# Shaping a Helical Minibinder Against a Dinghuibacter Sorting Domain Protein

The surface covered by the binder was a patch of β-strands and adjoining loops on a T9SS type A sorting domain-containing protein from Dinghuibacter. It mixed hydrophobic side chains with polar and positively charged ones.

Target sequence: MAPHRLYAQTSPLPNPDESEKVVKVYPVPAVTFVNFEFQKDYDKSNSLVIYNFIGKKVYETVSMPAKLTLNVSDYYRGLYIYQVRNKTGEIIDSGKFLVTK

The starting binder, 76 residues in three helices: SEEELVRAIAERMLAIIRKEIDEDEWDRLVDEQQEEQDEMEDEYEDMSDEEFIRIMLKGSREFYRKLWRMIEERRQ

This is the structural model for those sequences.
């Protein structure tokens, strides 16, 4: 399978790949906890990184469980970006979630 | 959508920044930006979540625009 390239575009991604989500993130918005639950193809070597809206890394693990529950009660309200990577460092899922109070 | 655009820009800009700015410098710049926004937080305390997020996203876009200019100047 040929690699995908998402580069050199200044426009939004108008049509994401169909059903490429590997993790379900809930609840959205999150108040106290947010869950990252693998839907398929779980591998214990997968990592998770979360950034806040400025780009500050607020969470990182190199071996996430099949269902990860994070306490976000101390997170500032706002948007957060998550990236799930495989053992070779390739992003296999990414997205956003909202923390509210 | 606006959230998809922000995500794509953040992912691309983070990759570029990590090549041009070491982690200690990045942490300092981000912490300084966070402190500036925290100083305004009392003013925003009663603001709705939607309005607060809009203002914070605007600040983040301006921060990344300034960083991009700094990186471009270093490349000369």
């Amino acid at each position: 399978m040929a690699p995908h390239r998402l580069y050199a575009q200044t426009s939004p991604l108008p049509n994401p790949d169909e059903s490429e989500k590997v993790v379900k993130v809930y609840p959205v918005p999150a108040v106290t906890f947010v869950n990252f639950e693998f839907q398929k193809d779980y591998d214990k070597s997968n990592s998770l990184v979360i950034y806040n809206f400025i780009g500050k890394k607020v969470y990182e693990t190199v071996s996430m469980p099949a269902k990860l529950t994070l306490n976000v009660s101390d997170y500032y309200r706002g948007l957060y970006i998550y990236q799930v990577r495989n053992k070779t460092g390739e992003i296999i899922d990414s997205g956003k979630f909202l923390v509210t109070k | 959508s606006e959230e998809e655009l922000v995500r794509a820009i953040a992912e691309r800009m983070l990759a570029i920044i990590r090549k041009e700015i070491d982690e200690d410098e990045w942490d300092r710049l981000v912490d300084e930006q966070q402190e500036e926004q925290d100083e305004m937080e009392d003013e925003y305390e009663d603001m709705s979540d939607e309005e607060f997020i809009r203002i914070m996203l605007k600040g983040s876009r301006e921060f990344y625009r300034k960083l991009w200019r700094m990186i471009e100047e270093r490349r000369q």

All structures and outcomes here were computed by a structure prediction model rather than measured, and real binding may differ. Each design was made from, and compared with, the best one so far, called the working design. Residues belong to the binder unless identified as the target's.

## Around the target's Arg77 loop

The first design carried A10T+E41Q, in helices 1 and 2. The starting binder had no reliable placement on the target, so neither old residue had contacts to assign. Predicted affinity increased, and this became the working design. Thr10 rested on target Ile81, while Gln41 lay against target Tyr76 and hydrogen-bonded to the backbone of target Arg77. Either replacement could have been responsible.

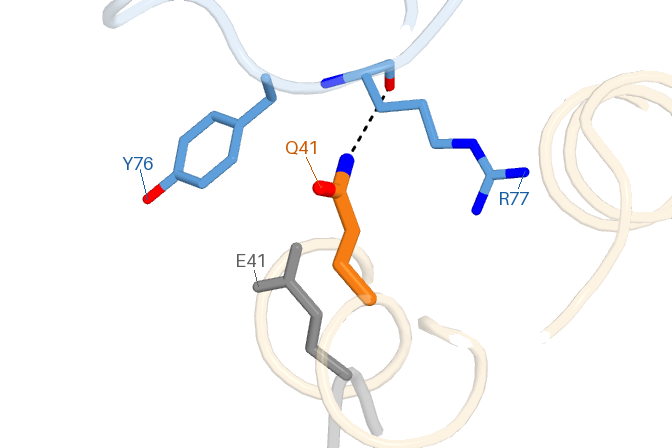
E41Q beside target Tyr76 and Arg77, with the old side chain gray, the new one orange and target residues blue. The close-ups each come from a single predicted structure, whose polar contacts are dashed; a bond that most other predictions lack is treated as absent in the text.

M56Q replaced a helix 3 methionine that had no consistent contact with the target. The result was an increase in predicted affinity, and Gln56 was kept. It packed against target Phe53 and Gly78 and hydrogen-bonded to the target backbone at Arg77 and Leu79. Its amide probably satisfied backbone groups that methionine could not.

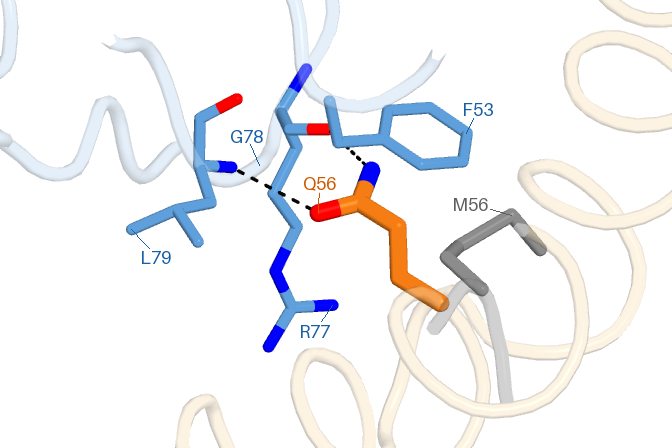
M56Q with target Phe53, Arg77, Gly78 and Leu79.

Next came Q41R+D49H+L57N. Gln41 and Leu57 only grazed the target, but Asp49 in helix 3 formed a salt bridge with target Arg77, touched target Leu98 and hydrogen-bonded to target Thr100. Predicted affinity decreased sharply, and the design was discarded. The binder could no longer be placed with confidence. Removing an acid and adding a positive charge near target Arg77 was a plausible cause, although no replacement was tested alone.

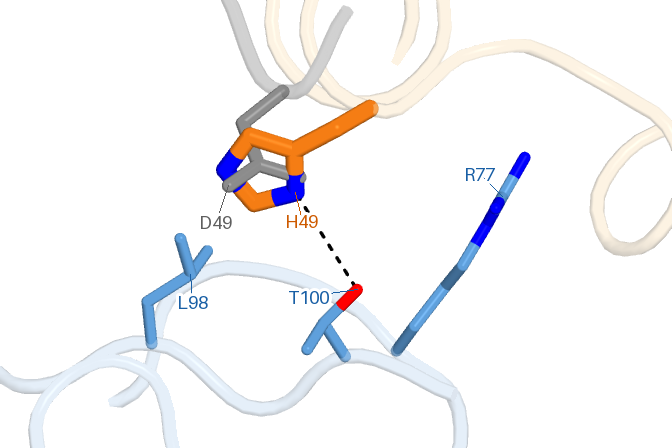
D49H with target Arg77, Leu98 and Thr100.

## Helices 1 and 2 and the start of helix 3

R7A shortened a helix 1 arginine that lacked a stable target partner. Predicted affinity was essentially unchanged, so Arg7 stayed. Ala7 touched target Ile81, and Glu11 gained a salt bridge with target Arg85, but these contacts brought no evident benefit.

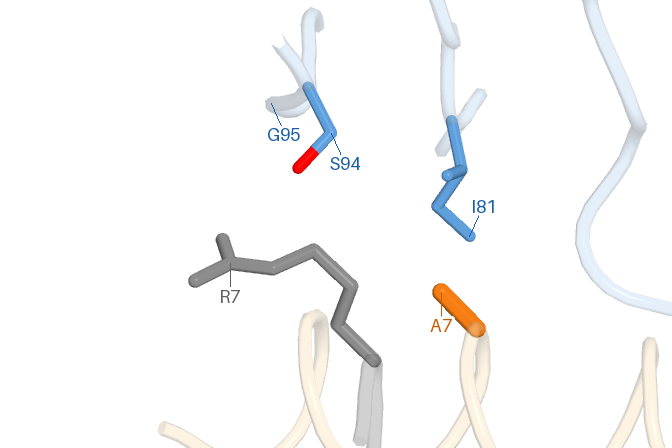
R7A near target Ile81, Ser94 and Gly95.

Q33H+D38K+M47L+D49E stretched from helix 2 to helix 3. Gln33 had touched target Ile54, Asp38 target Tyr76, and Asp49 target Arg77, Leu98 and Thr100. In the connecting loop, the Met47 backbone had hydrogen-bonded to target Arg77. Predicted affinity decreased, and the set was dropped. The binder shifted: His33 still met target Ile54, but Lys38 and Leu47 disengaged, and Glu49 retained only target Leu98. The backbones of Tyr44 and Ser48 also released target Arg77, so the unravelling of that network may explain the decrease.

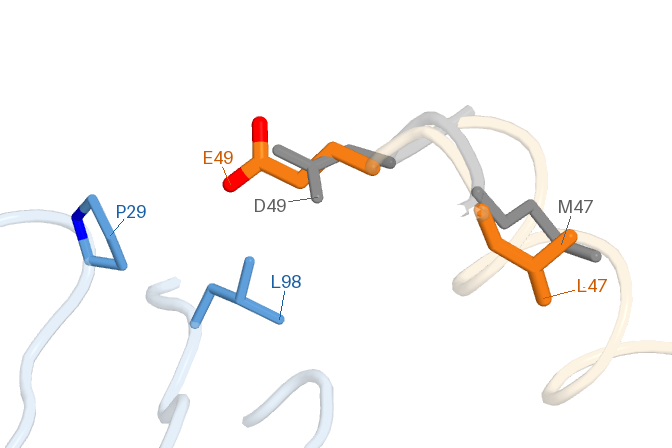
D49E and M47L with target Pro29 and Leu98, the old binder superimposed on the new pose.

In helix 2, V30Y enlarged a valine that sat against target Ile54 and Lys56. Predicted affinity decreased, and valine was retained. Tyr30 kept both contacts and hydrogen-bonded to target Asn52. However, Gln34 lost its hold on target Asn52 and Ile54, and Asp31 lost its salt bridge to target Lys56. The large ring apparently gained its bond at its neighbors' expense.

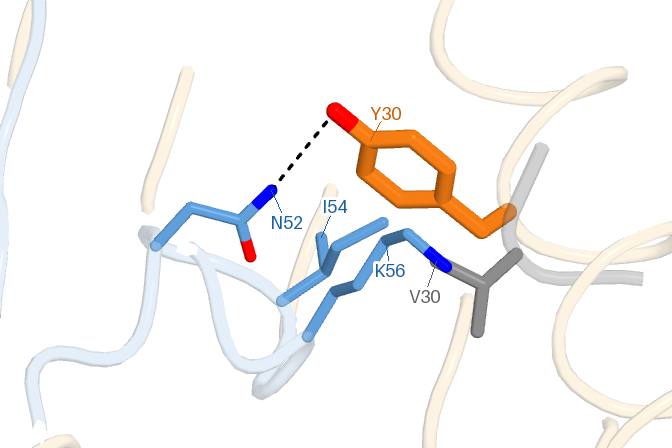
V30Y with target Asn52, Ile54 and Lys56.

F52L altered a helix 3 residue lying against target Arg77 and Gly78. With leucine, predicted affinity increased, and the replacement was carried forward. Leu52 touched only target Arg77, and the binder moved. Glu11 gained a hydrogen bond to target Ser94, Gln34 reached target Lys56 and Gln37 reached target Ile54, although Val30 and Ser48 gave up contacts. The smaller side chain may have let the helices settle more favorably.

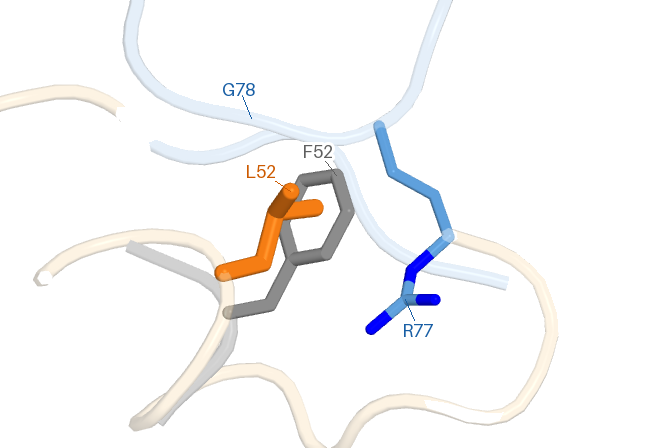
F52L beside target Arg77 and Gly78.

## The target's Ser94 strand and Phe53 loop

E11T replaced the glutamate that now hydrogen-bonded to target Ser94. Predicted affinity held about level, and Glu11 remained. Thr11 merely brushed target Gln83 and Ile91, which suggested that the bond to the serine contributed little.

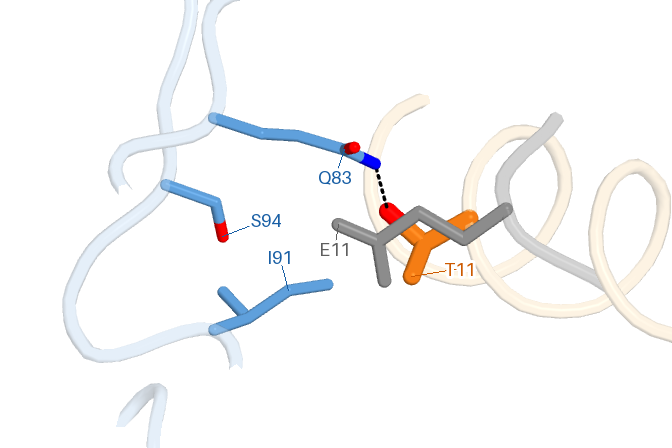
E11T with target Gln83, Ile91 and Ser94.

E11H+Q34L+M47E+L52A changed that glutamate again, along with Met47 and Leu52, both partners of target Arg77. Gln34 had hydrogen-bonded to target Asn52 and packed against target Ile54 and Lys56. A large decrease in predicted affinity ruled the design out. In a shifted pose, His11 had no lasting contact and Ala52 scarcely reached target Arg77, though Glu47 preserved the backbone bond. Leu34 lay on target Phe53 and Ile54 but offered no side-chain hydrogen bond. The missing amide and the reduced packing at position 52 may both have mattered.

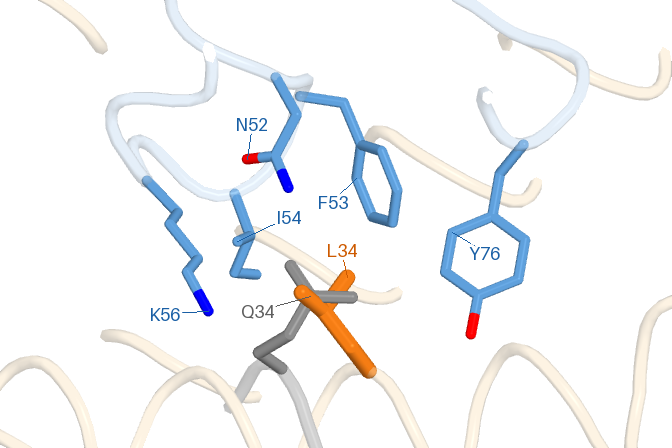
Q34L among target Asn52, Phe53, Ile54, Lys56 and Tyr76.

Another design combined E4D+R7A+E45D+G59I. Glu4 and Gly59 had no regular partners, and Glu45 grazed target Arg77. Arg7 by now lay on target Ser94 and Gly95, near the like charge of target Lys21. Predicted affinity increased, and all four replacements entered the working design. Asp4 formed a salt bridge with target Lys96, Ala7 packed against that lysine, and Ile59 covered target Phe53, while Asp45 remained peripheral. Gln37 and Tyr64 lost contact with target Ile54. Charge pairing, relief of repulsion and hydrophobic packing could each have helped, though R7A alone had been neutral in an earlier background.

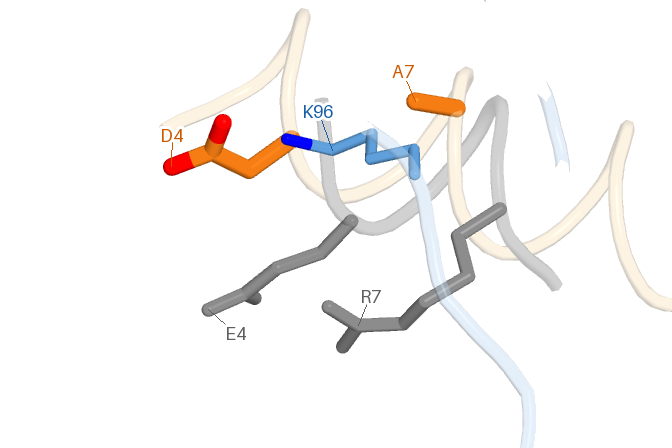
R7A and E4D beside target Lys96, with the old binder overlaid on the new pose.

M13I introduced a β-branched side chain at a helix 1 position then without steady target contact. Predicted affinity decreased, so methionine stayed. Ile13 found no partner either, and Tyr64 regained a hydrogen bond to the backbone of target Ile54. The contacts did not explain this result.

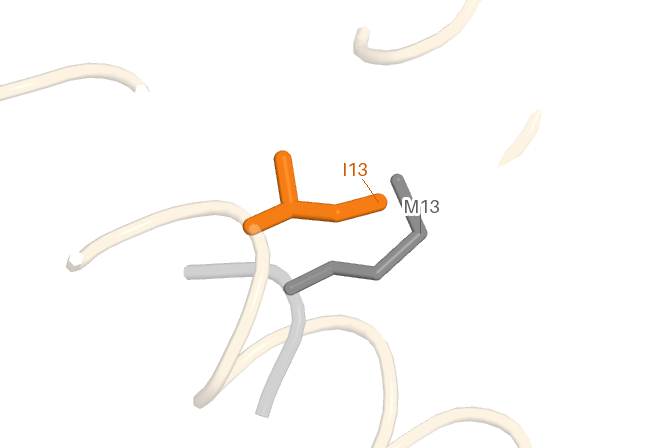
M13I, with no target residue near enough to be drawn.

## Helix 2 along target Lys56 and Tyr76

In R18W+V30T+Q41Y+Y64L, the old Val30 had touched target Lys56 and Gln41 target Tyr76, whereas Arg18 and Tyr64 had no persistent contacts. Predicted affinity decreased, and none was adopted. Thr30 and Tyr41 kept the same partners, and Trp18 and Leu64 found none. The binder moved, however, and Asp4 and Ala7 both left target Lys96, a distant loss that may have accounted for the outcome.

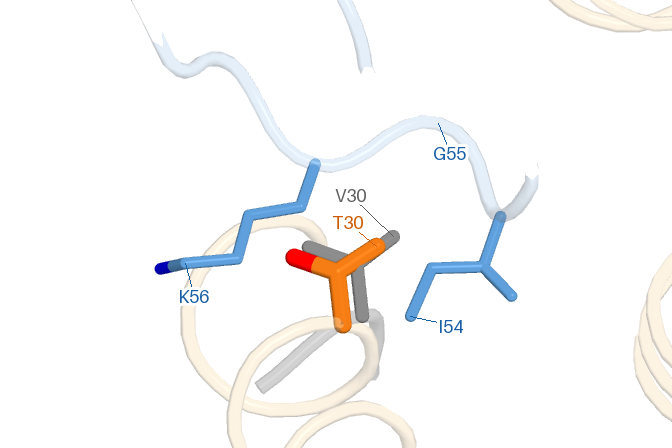
V30T with target Ile54, Gly55 and Lys56.

D38N removed the charge from an aspartate that packed against target Tyr76 and hydrogen-bonded to it. This decreased predicted affinity, and Asp38 was retained. Asn38 made the same contacts, but Leu14 parted from target Tyr51 and Phe63 from target Ile54. A carboxylate may have been the stronger hydrogen-bond acceptor, or a better match for this positively charged surface.

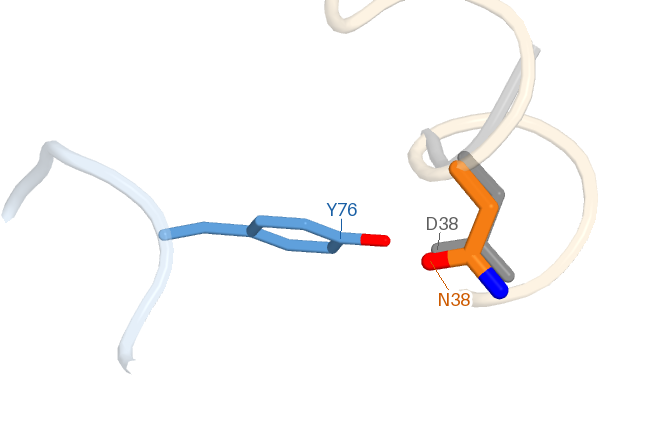
D38N beside target Tyr76.

## Target Lys96 and the two loops

A7S+D31Q+Y44N involved the partners of three basic target residues. Ala7 had packed against target Lys96, Asp31 had paired with target Lys56, and the Tyr44 backbone had bonded to target Arg77. Predicted affinity decreased greatly, leaving the working design as it was. Asn44 kept the backbone bond, but Ser7 disengaged and Gln31 hardly reached target Lys56. Asp4 also lost its salt bridge, and Leu14 and Gln34 lost packing. Weaker engagement of both target lysines was a likely cause.

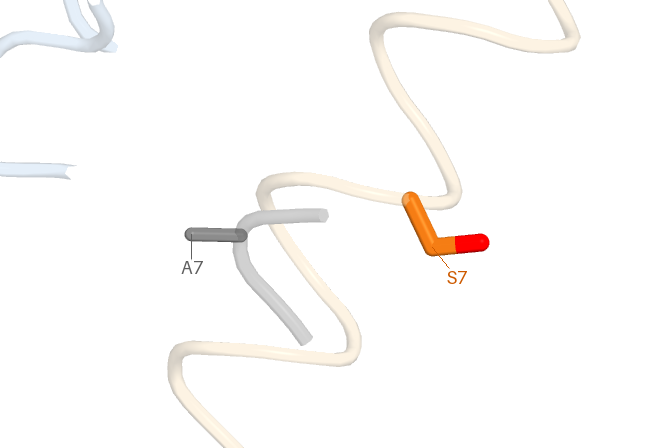
A7S, with the old binder superimposed on the new pose and no target residue close enough to draw.

E3A+K19E+M47L changed two helix 1 residues without stable target contacts, plus the loop methionine whose backbone bonded to target Arg77. Predicted affinity increased, and all three were kept. Ala3 nestled against target Leu79 and Lys96, Glu19 remained unengaged, and Leu47 preserved the backbone bond. The new packing may have helped, but its contribution was not isolated.

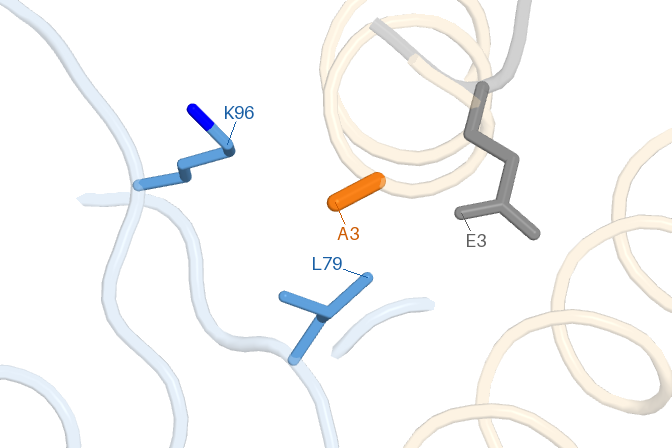
E3A with target Leu79 and Lys96, the old binder overlaid on the new pose.

A8I+Q34K+Q41E+L52Y spanned all three helices. Ala8 had no consistent partner, Gln34 engaged target Asn52, Ile54 and Lys56, Gln41 touched target Tyr76, and Leu52 touched target Arg77. There was a steep decrease in predicted affinity, and the design was set aside. Lys34 abandoned the glutamine's partners for a hydrogen bond to target Tyr76. Glu41 added a bond to the backbone of target Arg77, Tyr52 reached target Gly78 as phenylalanine had, and Ile8 stayed unengaged. Losing the Gln34 network and restoring a ring at position 52 were both plausible costs.

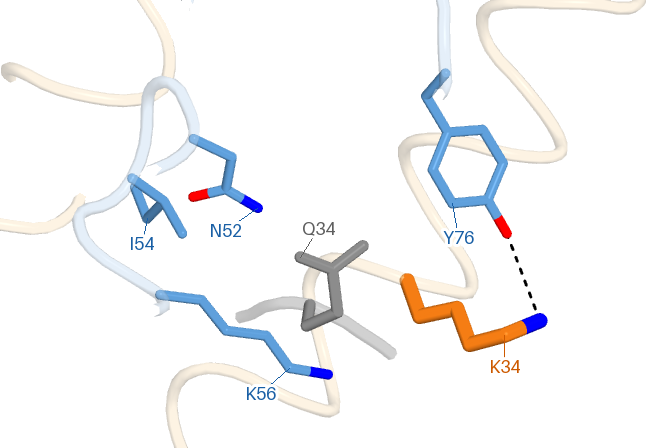
Q34K with target Asn52, Ile54, Lys56 and Tyr76.

## The whole interface

The best design overall carried E3A+E4D+R7A+A10T+K19E+E41Q+E45D+M47L+F52L+M56Q+G59I. Its interface was modelled with confidence, and its predicted affinity had increased greatly over the start.

Final sequence: SEADLVAAITERMLAIIREEIDEDEWDRLVDEQQEEQDEMQDEYDDLSDEELIRIQLKISREFYRKLWRMIEERRQ

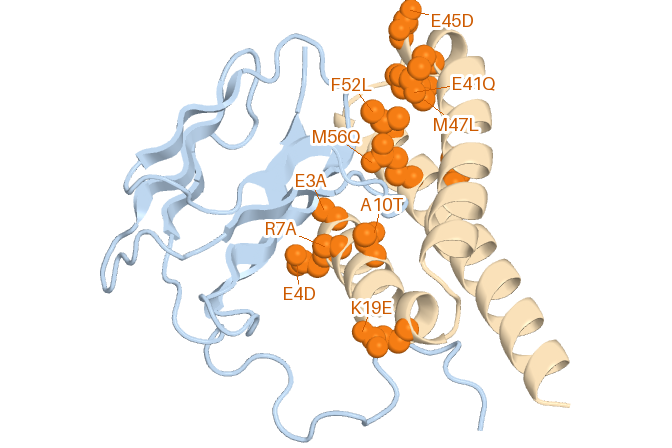
The final complex, with the target pale blue, the binder pale orange and side chains that differ from the start as orange spheres.

The predictions favored a binder that surrounded the target's hydrophobic Phe53, Ile54 and Leu79 with nonpolar side chains, including Val6, Ile53, Ile59 and Phe63. Among these, they favored polar residues able both to pack and to hydrogen-bond: Gln56 and Thr10 to the target backbone, and Gln34 to target Asn52. Acids at positions 4, 31 and 49 met target Lys96, Lys56 and Arg77, respectively, and alanines at 3 and 7 fitted against target Lys96. The clearest evidence, from single replacements, supported Gln56, Leu52, Asp38, Val30 and Met13.

The predictions disfavored aromatic bulk at positions 30 and 52, isoleucine at 13 and asparagine at 38. Less certainly, because those replacements came in groups, they also argued against giving up Gln34, Asp31 or Asp49.